# Reading the interface between a minibinder and a metallophosphoesterase

The target, a metallophosphoesterase from Chloroflexota: MKYAIFSDIHNHTRALQTVLADARSRSVDAMFCLGDVGIDSCVDLLRQADVPTVFGNWEVSNWRHLSADNRKWAMRLPPMRKPDGFWLTHAGPFWPPKIKTLADLESDRTVRMRGNLFPYLHFDEQSLWKTIALLTDMGVPLLFHGHTHRQLGWQFTRYNTLQRLYGPNIELLPGETCVVGVGSVGRPQDGPGVCYAVFDSETRVVSLLRV

The starting design, a 94-residue minibinder: MNFRGSEEERYRDFKRLLREAGEELAEAFRELRRLSKEVIEDYRRGRRSFRKDELAFMYVVTVLGLKYFPRLMSESLREDLEEFRKVLREILFE

In silico complex, binder last:
């Protein structure tokens, strides 16, 4: 199957339309949004296209500014999604099982007070290693994240080395663990373009795309 | 010329260095088991004697050690570290 995975729209409705159109032109089978969506027009597009979404720090901070109906949608968003063979999160995979939605997070002061709910995996070595270890522990070879606004990944190789993954095409090898930042649809920090990723689970290739 | 003495000395040095590195790593896993008993007891009694960065490091070493270096561990050591892995996952992520 082919999956389009995108994140960090940050109010850029036209850029989101570009991603949706480009992904459809590639005949992807499913799409996922990793959060930081923004204004109602962006939310409406995701809802109209029935794109499964996880919440990011923008949903936590800004859900009250959405329309009443879109607030209900945001409150139901999970912190992670776990398809077969890969995990999806806005920042990191460290969510306790009792937090199943944004509404659960809003009602749980203990978890909110933990701090660092949204680590920058590209710049937080401890969080990166925790992620690699957790994926290894759980037998999951691949995680996609947003939040950093950069198309950059890390691979823990079968030779016990941690290596940067350079696009545009990344092949998942047996026995290796990969952590891939998909970049930003609306506010890339690593150059021009509208950034997203396509994962083909049959070829096991991740394509880091700039439109 | 005959260079067997020099080659035999280098080979002997290499074998010694490899053995010492393996022994040091095996000792590190035994020390990790000792720490695991302190961490598990601390957790069960509700104490917080260890920082989160220390616990995260122990988790990384435990998970990757069990996956990639099980041959440096006795069966009992592996069993103890498997318990530690589960406890650390609970502390850090639940």
């Amino acid at each position: 199957m082919k999956y389009a995975i995108f994140s960090d729209i940050h109010n850029h409705t036209r850029a989101l339309q570009t991603v949706l159109a480009d992904a459809r032109s590639r005949s992807v089978d499913a799409m996922f949004c990793l959060g930081d969506v923004g204004i109602d027009s962006c939310v409406d597009l995701l809802r109209q296209a029935d794109v499964p979404t996880v919440f990011g720090n923008w949903e936590v901070s800004n859900w009250r500014h959405l329309s009443a109906d879109n607030r209900k949608w945001a409150m139901r968003l999970p912190p992670m999604r776990k398809p077969d063979g890969f995990w999806l999160t806005h920042a990191g995979p460290f969510w306790p099982p009792k937090i199943k939605t944004l509404a659960d997070l809003e009602s749980d002061r203990t978890v909110r007070m933990r701090g660092n709910l949204f680590p920058y995996l590209h710049f937080d070595e401890q969080s990166l290693w925790k992620t690699i270890a957790l994926l290894t522990d759980m037998g999951v070879p691949l995680l996609f994240h947003g939040h950093t606004h950069r198309q950059l990944g890390w691979q823990f190789t079968r030779y016990n080395t941690l290596q940067r993954l350079y696009g545009p095409n990344i092949e998942l090898l047996p026995g290796e663990t990969c952590v891939v930042g998909v970049g930003s649809v609306g506010r890339p920090q690593d150059g021009p373009g509208v950034c997203y990723a396509v994962f083909d689970s049959e070829t096991r290739v991740v394509s880091l795309l700039r439109v | 010329m005959n260079f067997r003495g020099s080659e035999e000395e280098r080979y002997r040095d290499f074998k010694r260095l490899l053995r010492e590195a393996g022994e040091e790593l095996a000792e590190a896993f035994r020390e990790l088991r000792r720490l695991s008993k302190e961490v598990i007891e601390d957790y069960r009694r509700g104490r917080r004697s260890f920082r989160k960065d220390e616990l995260a490091f122990m988790y990384v070493v435990t998970v990757l050690g069990l996956k990639y270096f099980p041959r440096l561990m006795s069966e009992s050591l592996r069993e103890d570290l498997e318990e530690f892995r589960k406890v650390l996952r609970e502390i850090l992520f639940e």

The site centres on a helical stretch of the target, where hydrophobic W129, A133 and L134 lie among polar Q126, K130, T136 and D137. Target F94, in a loop, and F156 and N160, in strands, flank it. The starting binder meets this surface mainly through helices 3 and 4.

Nothing here is measured in a lab: every structure and every effect is a computed prediction. Each candidate is made from the parent, the best design so far, and compared with it.

## R89I/F93V

Q: If R89I/F93V were built, would it bind better than the parent?

A: Probably not; it is predicted to fall far short. In the parent's helix 4, R89 forms a salt bridge with target D137, and F93 rests against target F94, K130 and L134. Losing charge and bulk together leaves no reliable pose, so neither swap can be singled out.

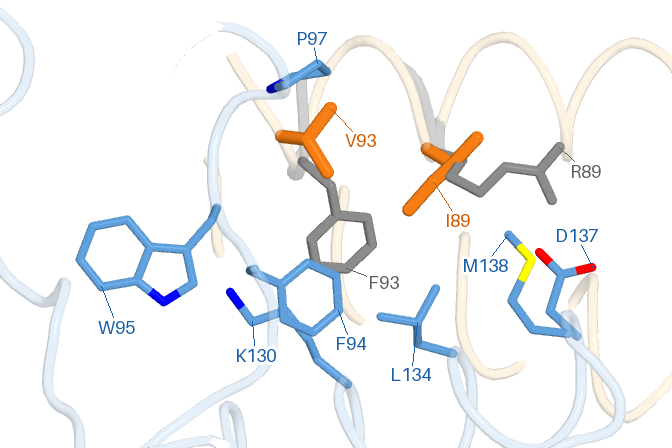
R89I/F93V, with old side chains in gray, new ones in orange, and target residues including F94, L134 and D137 in blue. Each close-up shows one of several predicted models, with close polar atoms joined by dashes; the text follows the consensus of the predictions, so the two can differ.

## Y59R

Q: Suppose we can afford only swaps that improve binding. Does Y59R qualify?

A: It doesn't; predicted binding drops sharply. Binder Y59, in helix 3, lies against target A133 and L134 and hydrogen-bonds to D137. Arginine could in principle pair with that aspartate, yet no convincing complex emerges, suggesting that the ring's fit matters.

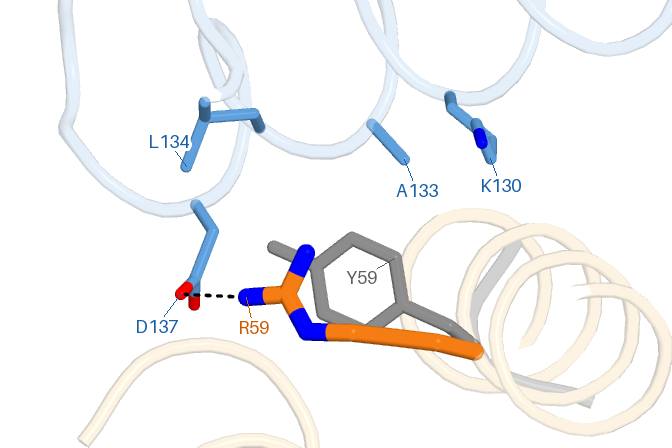
Y59R beside target K130, A133, L134 and D137.

## V63R/F93E

Q: Would V63R/F93E bind any differently from the parent?

A: Yes, far more weakly, by prediction. Binder V63, in helix 3, nestles against target A133, T136 and D137. Both swaps put charge where a hydrophobic side chain was packed, a plausible cost, though the candidate's placement is too uncertain to confirm it.

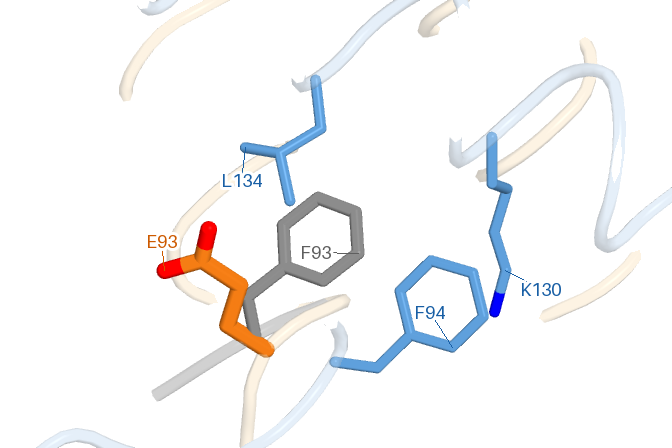
F93E, overlaid on the parent's pose, with target F94, K130 and L134.

## F69I

Q: Is F69I worth making?

A: Not for binding; essentially no change is expected. F69, in a binder loop, only grazes target N160, and isoleucine makes no lasting contact. There seems little here to lose.

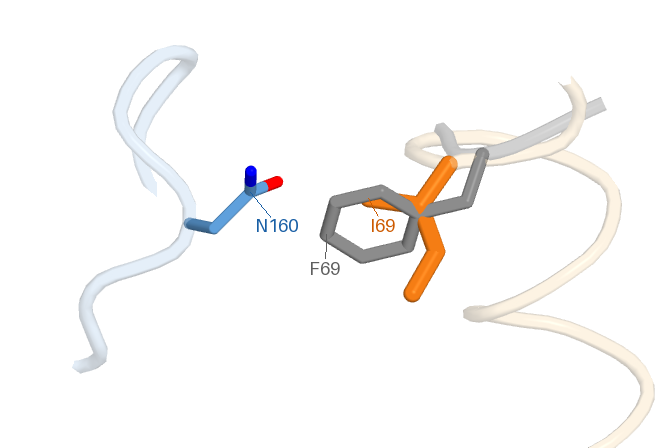
F69I near target N160.

## V63H/E94Y

Q: Once built, would V63H/E94Y beat the parent?

A: Probably not; its computed binding is far weaker, with no dependable pose. Histidine may be too bulky and polar for the space binder V63 fills. But the binder's terminal E94, which touches target P97 and makes a backbone hydrogen bond to target R114, changes too, so the cause stays open.

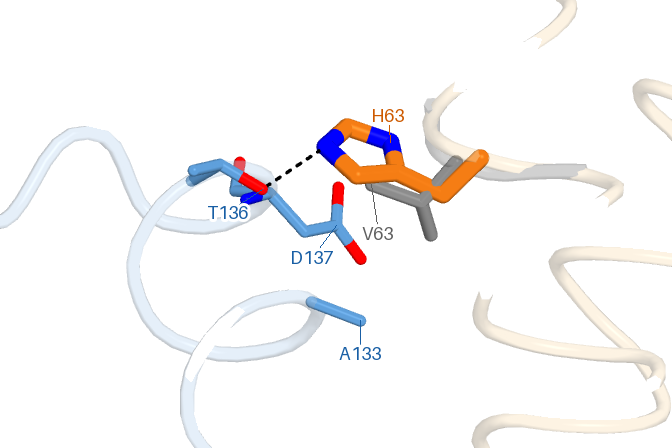
V63H with target A133, T136 and D137.

## A56D

Q: With a budget for improvements only, does A56D qualify?

A: It does; predicted binding rises. Binder A56, in helix 3, simply sits against target Q126 and K130. Aspartate hydrogen-bonds to the glutamine and forms a salt bridge with the lysine. These gains apparently outweigh binder K52 nearing the like-charged target K130 and binder R89 leaving target M138. This candidate becomes the parent.

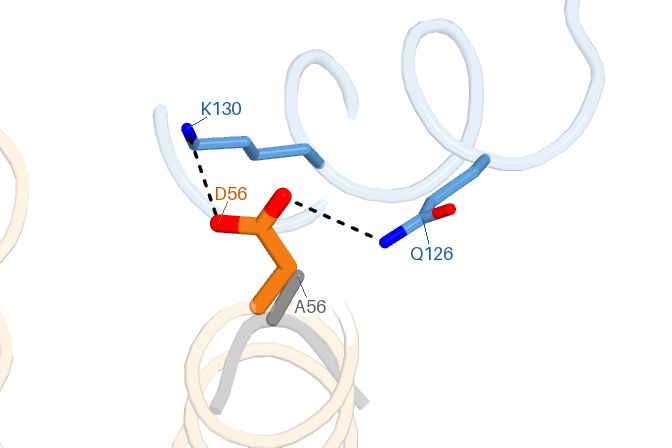
A56D with target Q126 and K130.

## F84L

Q: Does F84L change how the binder holds the target?

A: No, predicted binding is about the same. Neither side chain at this helix 4 position keeps contact with the target, and the parent retains F84.

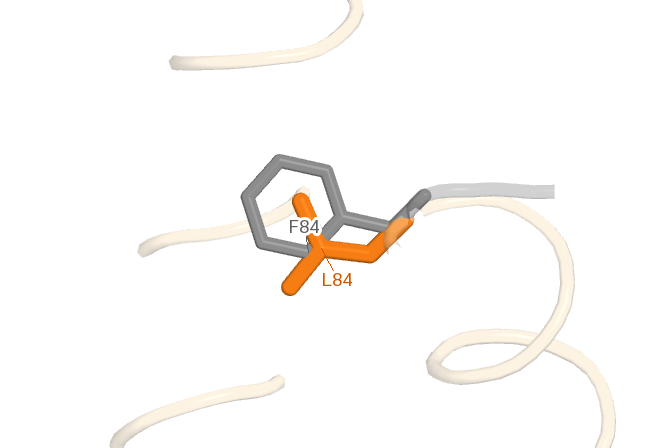
F84L, with no target residue near enough to draw.

## Y59E

Q: How about Y59E: worth a try?

A: Probably not; binding is predicted to fall steeply, and the binder finds no clear placement. Glutamate removes the ring and would bring negative charge toward target D137. Since arginine also fares badly, losing tyrosine's packing and hydrogen bond is the likelier shared cause.

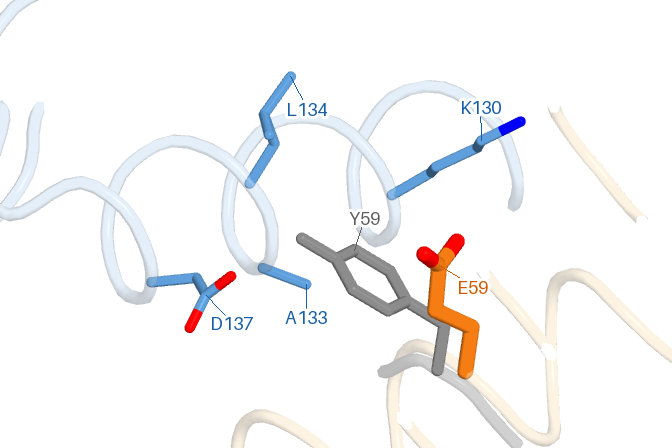
Y59E beside target K130, A133, L134 and D137.

## R89K

Q: Would a binder carrying R89K outdo the parent?

A: Probably not; they are predicted to be even. Lysine keeps both the packing and the salt bridge with target D137, so either positive side chain seems to serve. The parent keeps R89.

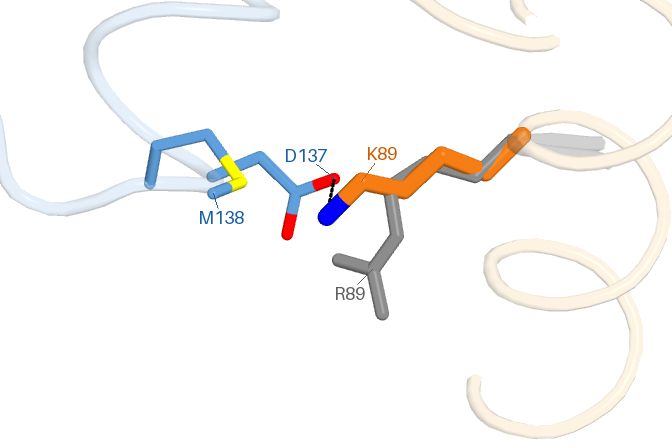
R89K with target D137 and M138.

## Y59W/Y68W

Q: If only stronger binders make the budget, does Y59W/Y68W get in?

A: It doesn't; modelled binding goes down. In helix 3, binder W68 keeps tyrosine's contacts with target F156 and N160 and adds W129. However, binder W59 loses target L134 and the hydrogen bond to D137, while binder R89 shifts its packing from target D137 to M138. Those losses may dominate, though neither swap is tested alone.

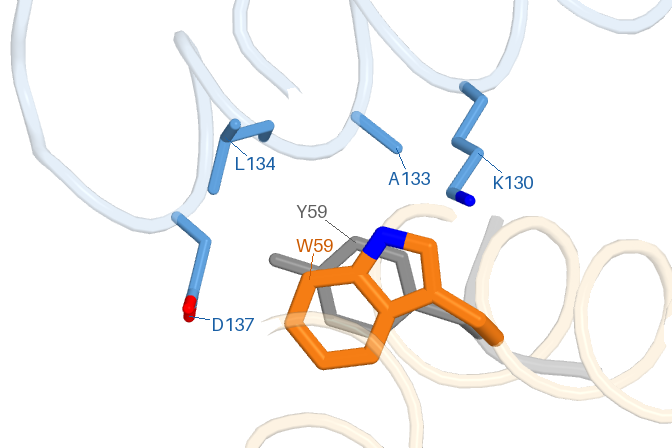
Y59W beside target K130, A133, L134 and D137.

## F93M

Q: Would F93M bind the target any differently?

A: Yes, it is expected to bind more strongly. Methionine keeps target F94 but gives up K130 and L134. Meanwhile binder R89 regains target M138, binder L92 reaches target F94, and binder E94 recovers its backbone hydrogen bond to target R114. A flexible side chain may let the end of helix 4 settle differently in this parent. F93M is carried forward.

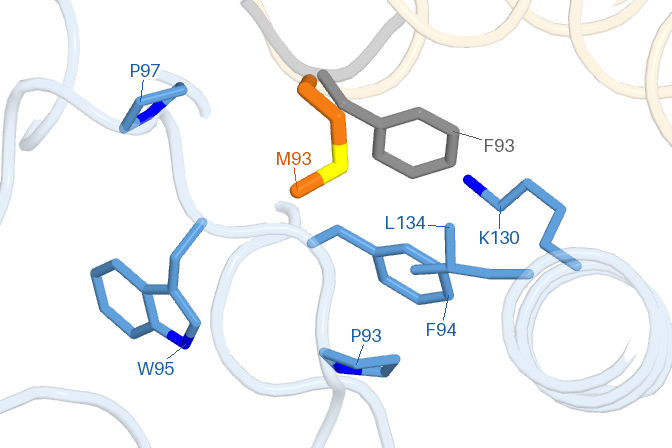
F93M among target residues including F94, K130 and L134.

## D53H/K67R

Q: Is there anything to gain from D53H/K67R?

A: Not in binding, which is predicted to stay level. In binder helix 3, position 53 still only brushes target Q126, and arginine leans on target T136 as K67 does. Neither swap is kept.

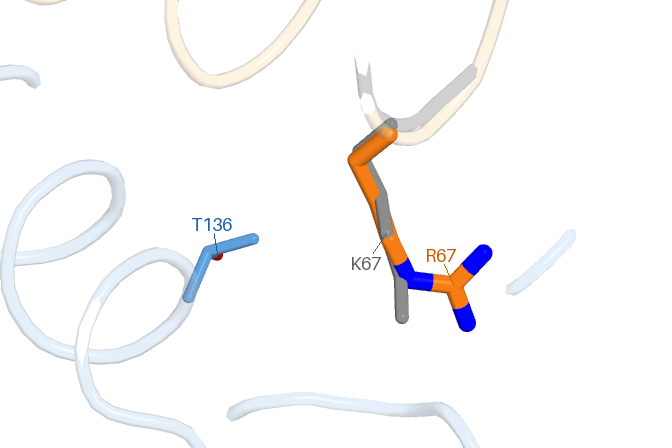
K67R with target T136.

## L64V/E94Q

Q: Assuming L64V/E94Q were made, would it surpass the parent?

A: Probably not; it is predicted to bind more weakly. Binder L64, in helix 3, reaches target W129, T136 and F156, while the shorter valine holds none of them steadily. Binder Q94 preserves the backbone bond to target R114, so lost hydrophobic packing is the likelier, though unproven, cause.

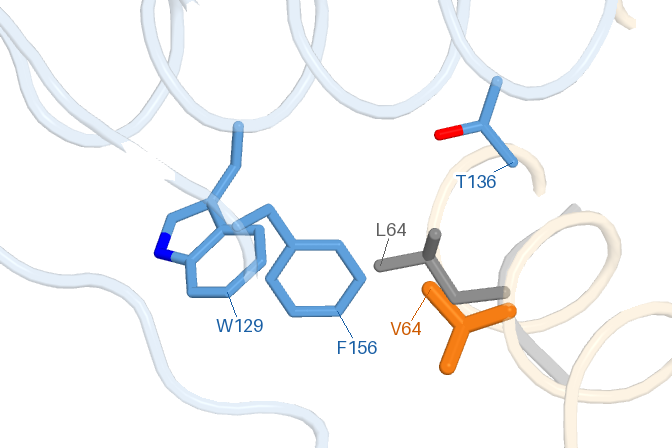
L64V with target W129, T136 and F156.

## F69Y/R85D

Q: Does F69Y/R85D earn a place if we pay only for better binding?

A: It doesn't; computed binding falls a long way. Binder Y69 gains a hydrogen bond to target N160, and binder M93 picks up target L134. But in helix 4, R85D replaces a salt bridge to target D137 with two neighbouring negative charges, and binder R89 stops packing against target D137 and M138. Repulsion plausibly overwhelms the gains.

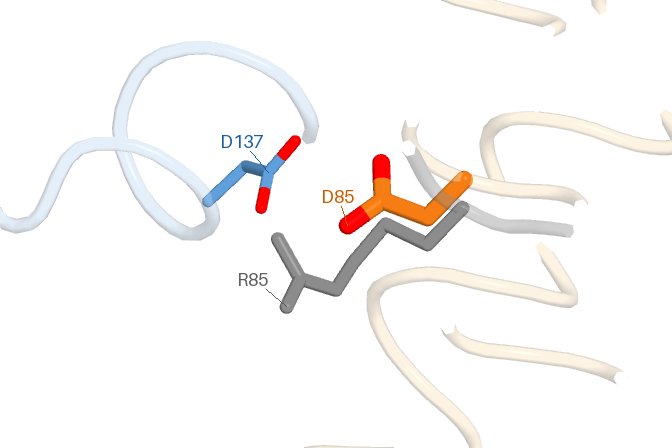
R85D with target D137.

## Y68A/L77M

Q: Would Y68A/L77M alter binding relative to the parent?

A: Yes, it is predicted to strengthen it. Binder A68 loses target F156 but still touches N160, to which binder K67 now hydrogen-bonds. Binder position 77, in helix 4, has no stable contact before or after. Removing the ring may make room for the lysine, but the credit cannot be divided. Both swaps join the parent.

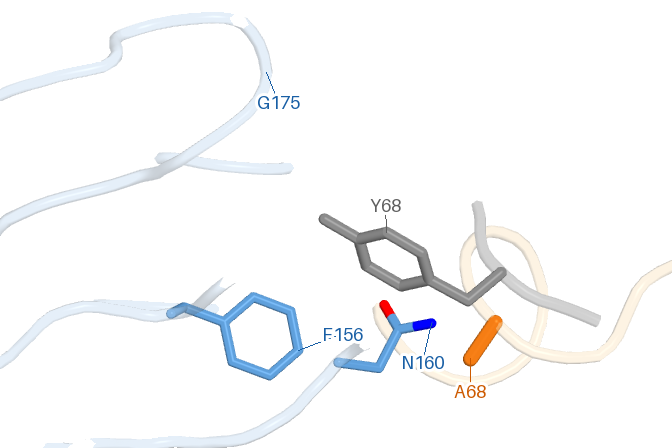
Y68A with target F156, N160 and G175.

## L35E/M93F

Q: Consider L35E/M93F. Is it worthwhile?

A: Probably, yes; a large gain in binding is predicted. Binder F93 again spans target F94, K130 and L134. Helix 1 also engages, with binder E7 against target Q126 and binder Y11 against target Q126 and W129. Binder K67, R89 and L92 lose contacts with target N160, L134 and F94, respectively.

Position 35, in binder helix 2, makes no steady contact either way, so any effect is presumably indirect. Since methionine beats phenylalanine in an earlier parent, the ring alone is a doubtful explanation. The pair is carried forward.

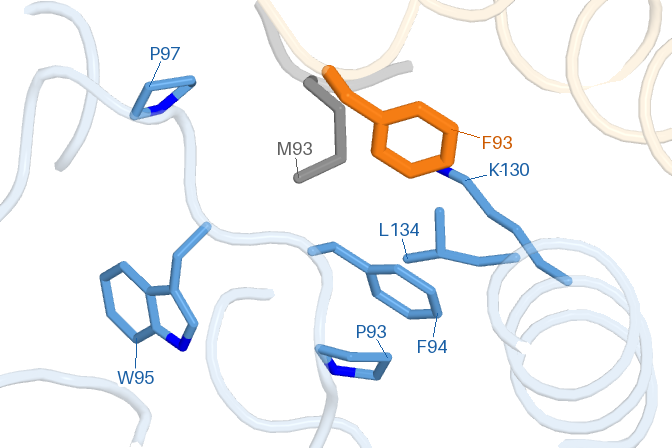
M93F among target residues including F94, K130 and L134.

## E94K

Q: If E94K were built, would it beat the parent?

A: Probably not; the predictions put them level. Binder E94 now only skims target P97, and lysine makes similarly faint contact with target P96, P97 and R114. Charge seems to matter little at this loose end, and the parent stands.

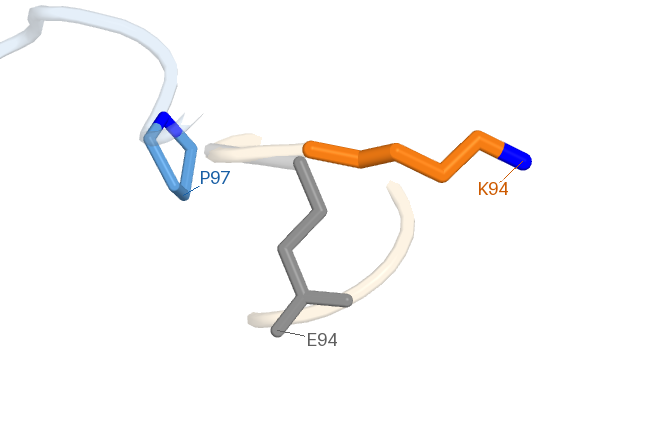
E94K near target P97.

## The resulting design: L35E/A56D/Y68A/L77M

The best design overall: MNFRGSEEERYRDFKRLLREAGEELAEAFRELRRESKEVIEDYRRGRRSFRKDELDFMYVVTVLGLKAFPRLMSESMREDLEEFRKVLREILFE

It is predicted to bind far better than the starting design, and its interface is modelled with confidence.

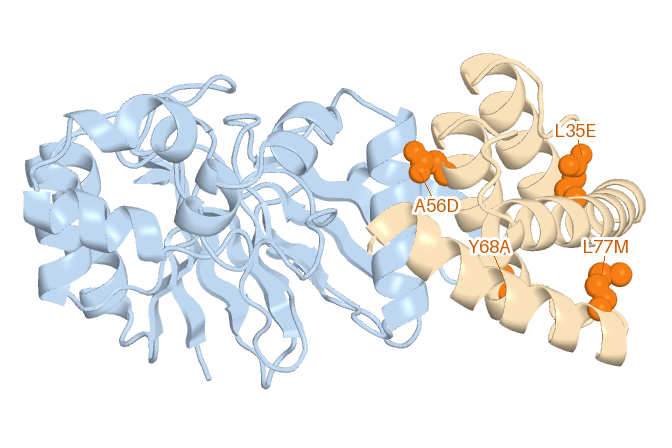
The whole final complex, with the target pale blue, the binder pale orange, and side chains that differ from the start as orange spheres.

## What this target wants

The predictions favor a hydrophobic face on binder helix 3, with V60, V63 and L64 covering the target surface around W129, A133, T136 and F156. Compact valine at 63 and the longer leucine at 64 appear preferable, although their replacements are only tested alongside other swaps. Binder helix 1 adds Y11, F14 and L18 around target W129, while binder K15 pairs with target E125.

They also favor partners for the target's charges. Target D137 takes a hydrogen bond from binder Y59 and salt bridges from binder R85 and R89, with lysine serving about equally at 89. Target K130 suits aspartate at binder position 56. Near target F94, binder position 93 does best with a sizeable hydrophobic side chain, phenylalanine or methionine depending on context. A ring at binder position 68 appears dispensable.

The predictions argue against charge at binder position 59 and, on the less direct evidence of paired swaps, against acid at 85, large polar residues at 63, a shorter side chain at 64, and small or acidic residues at 93.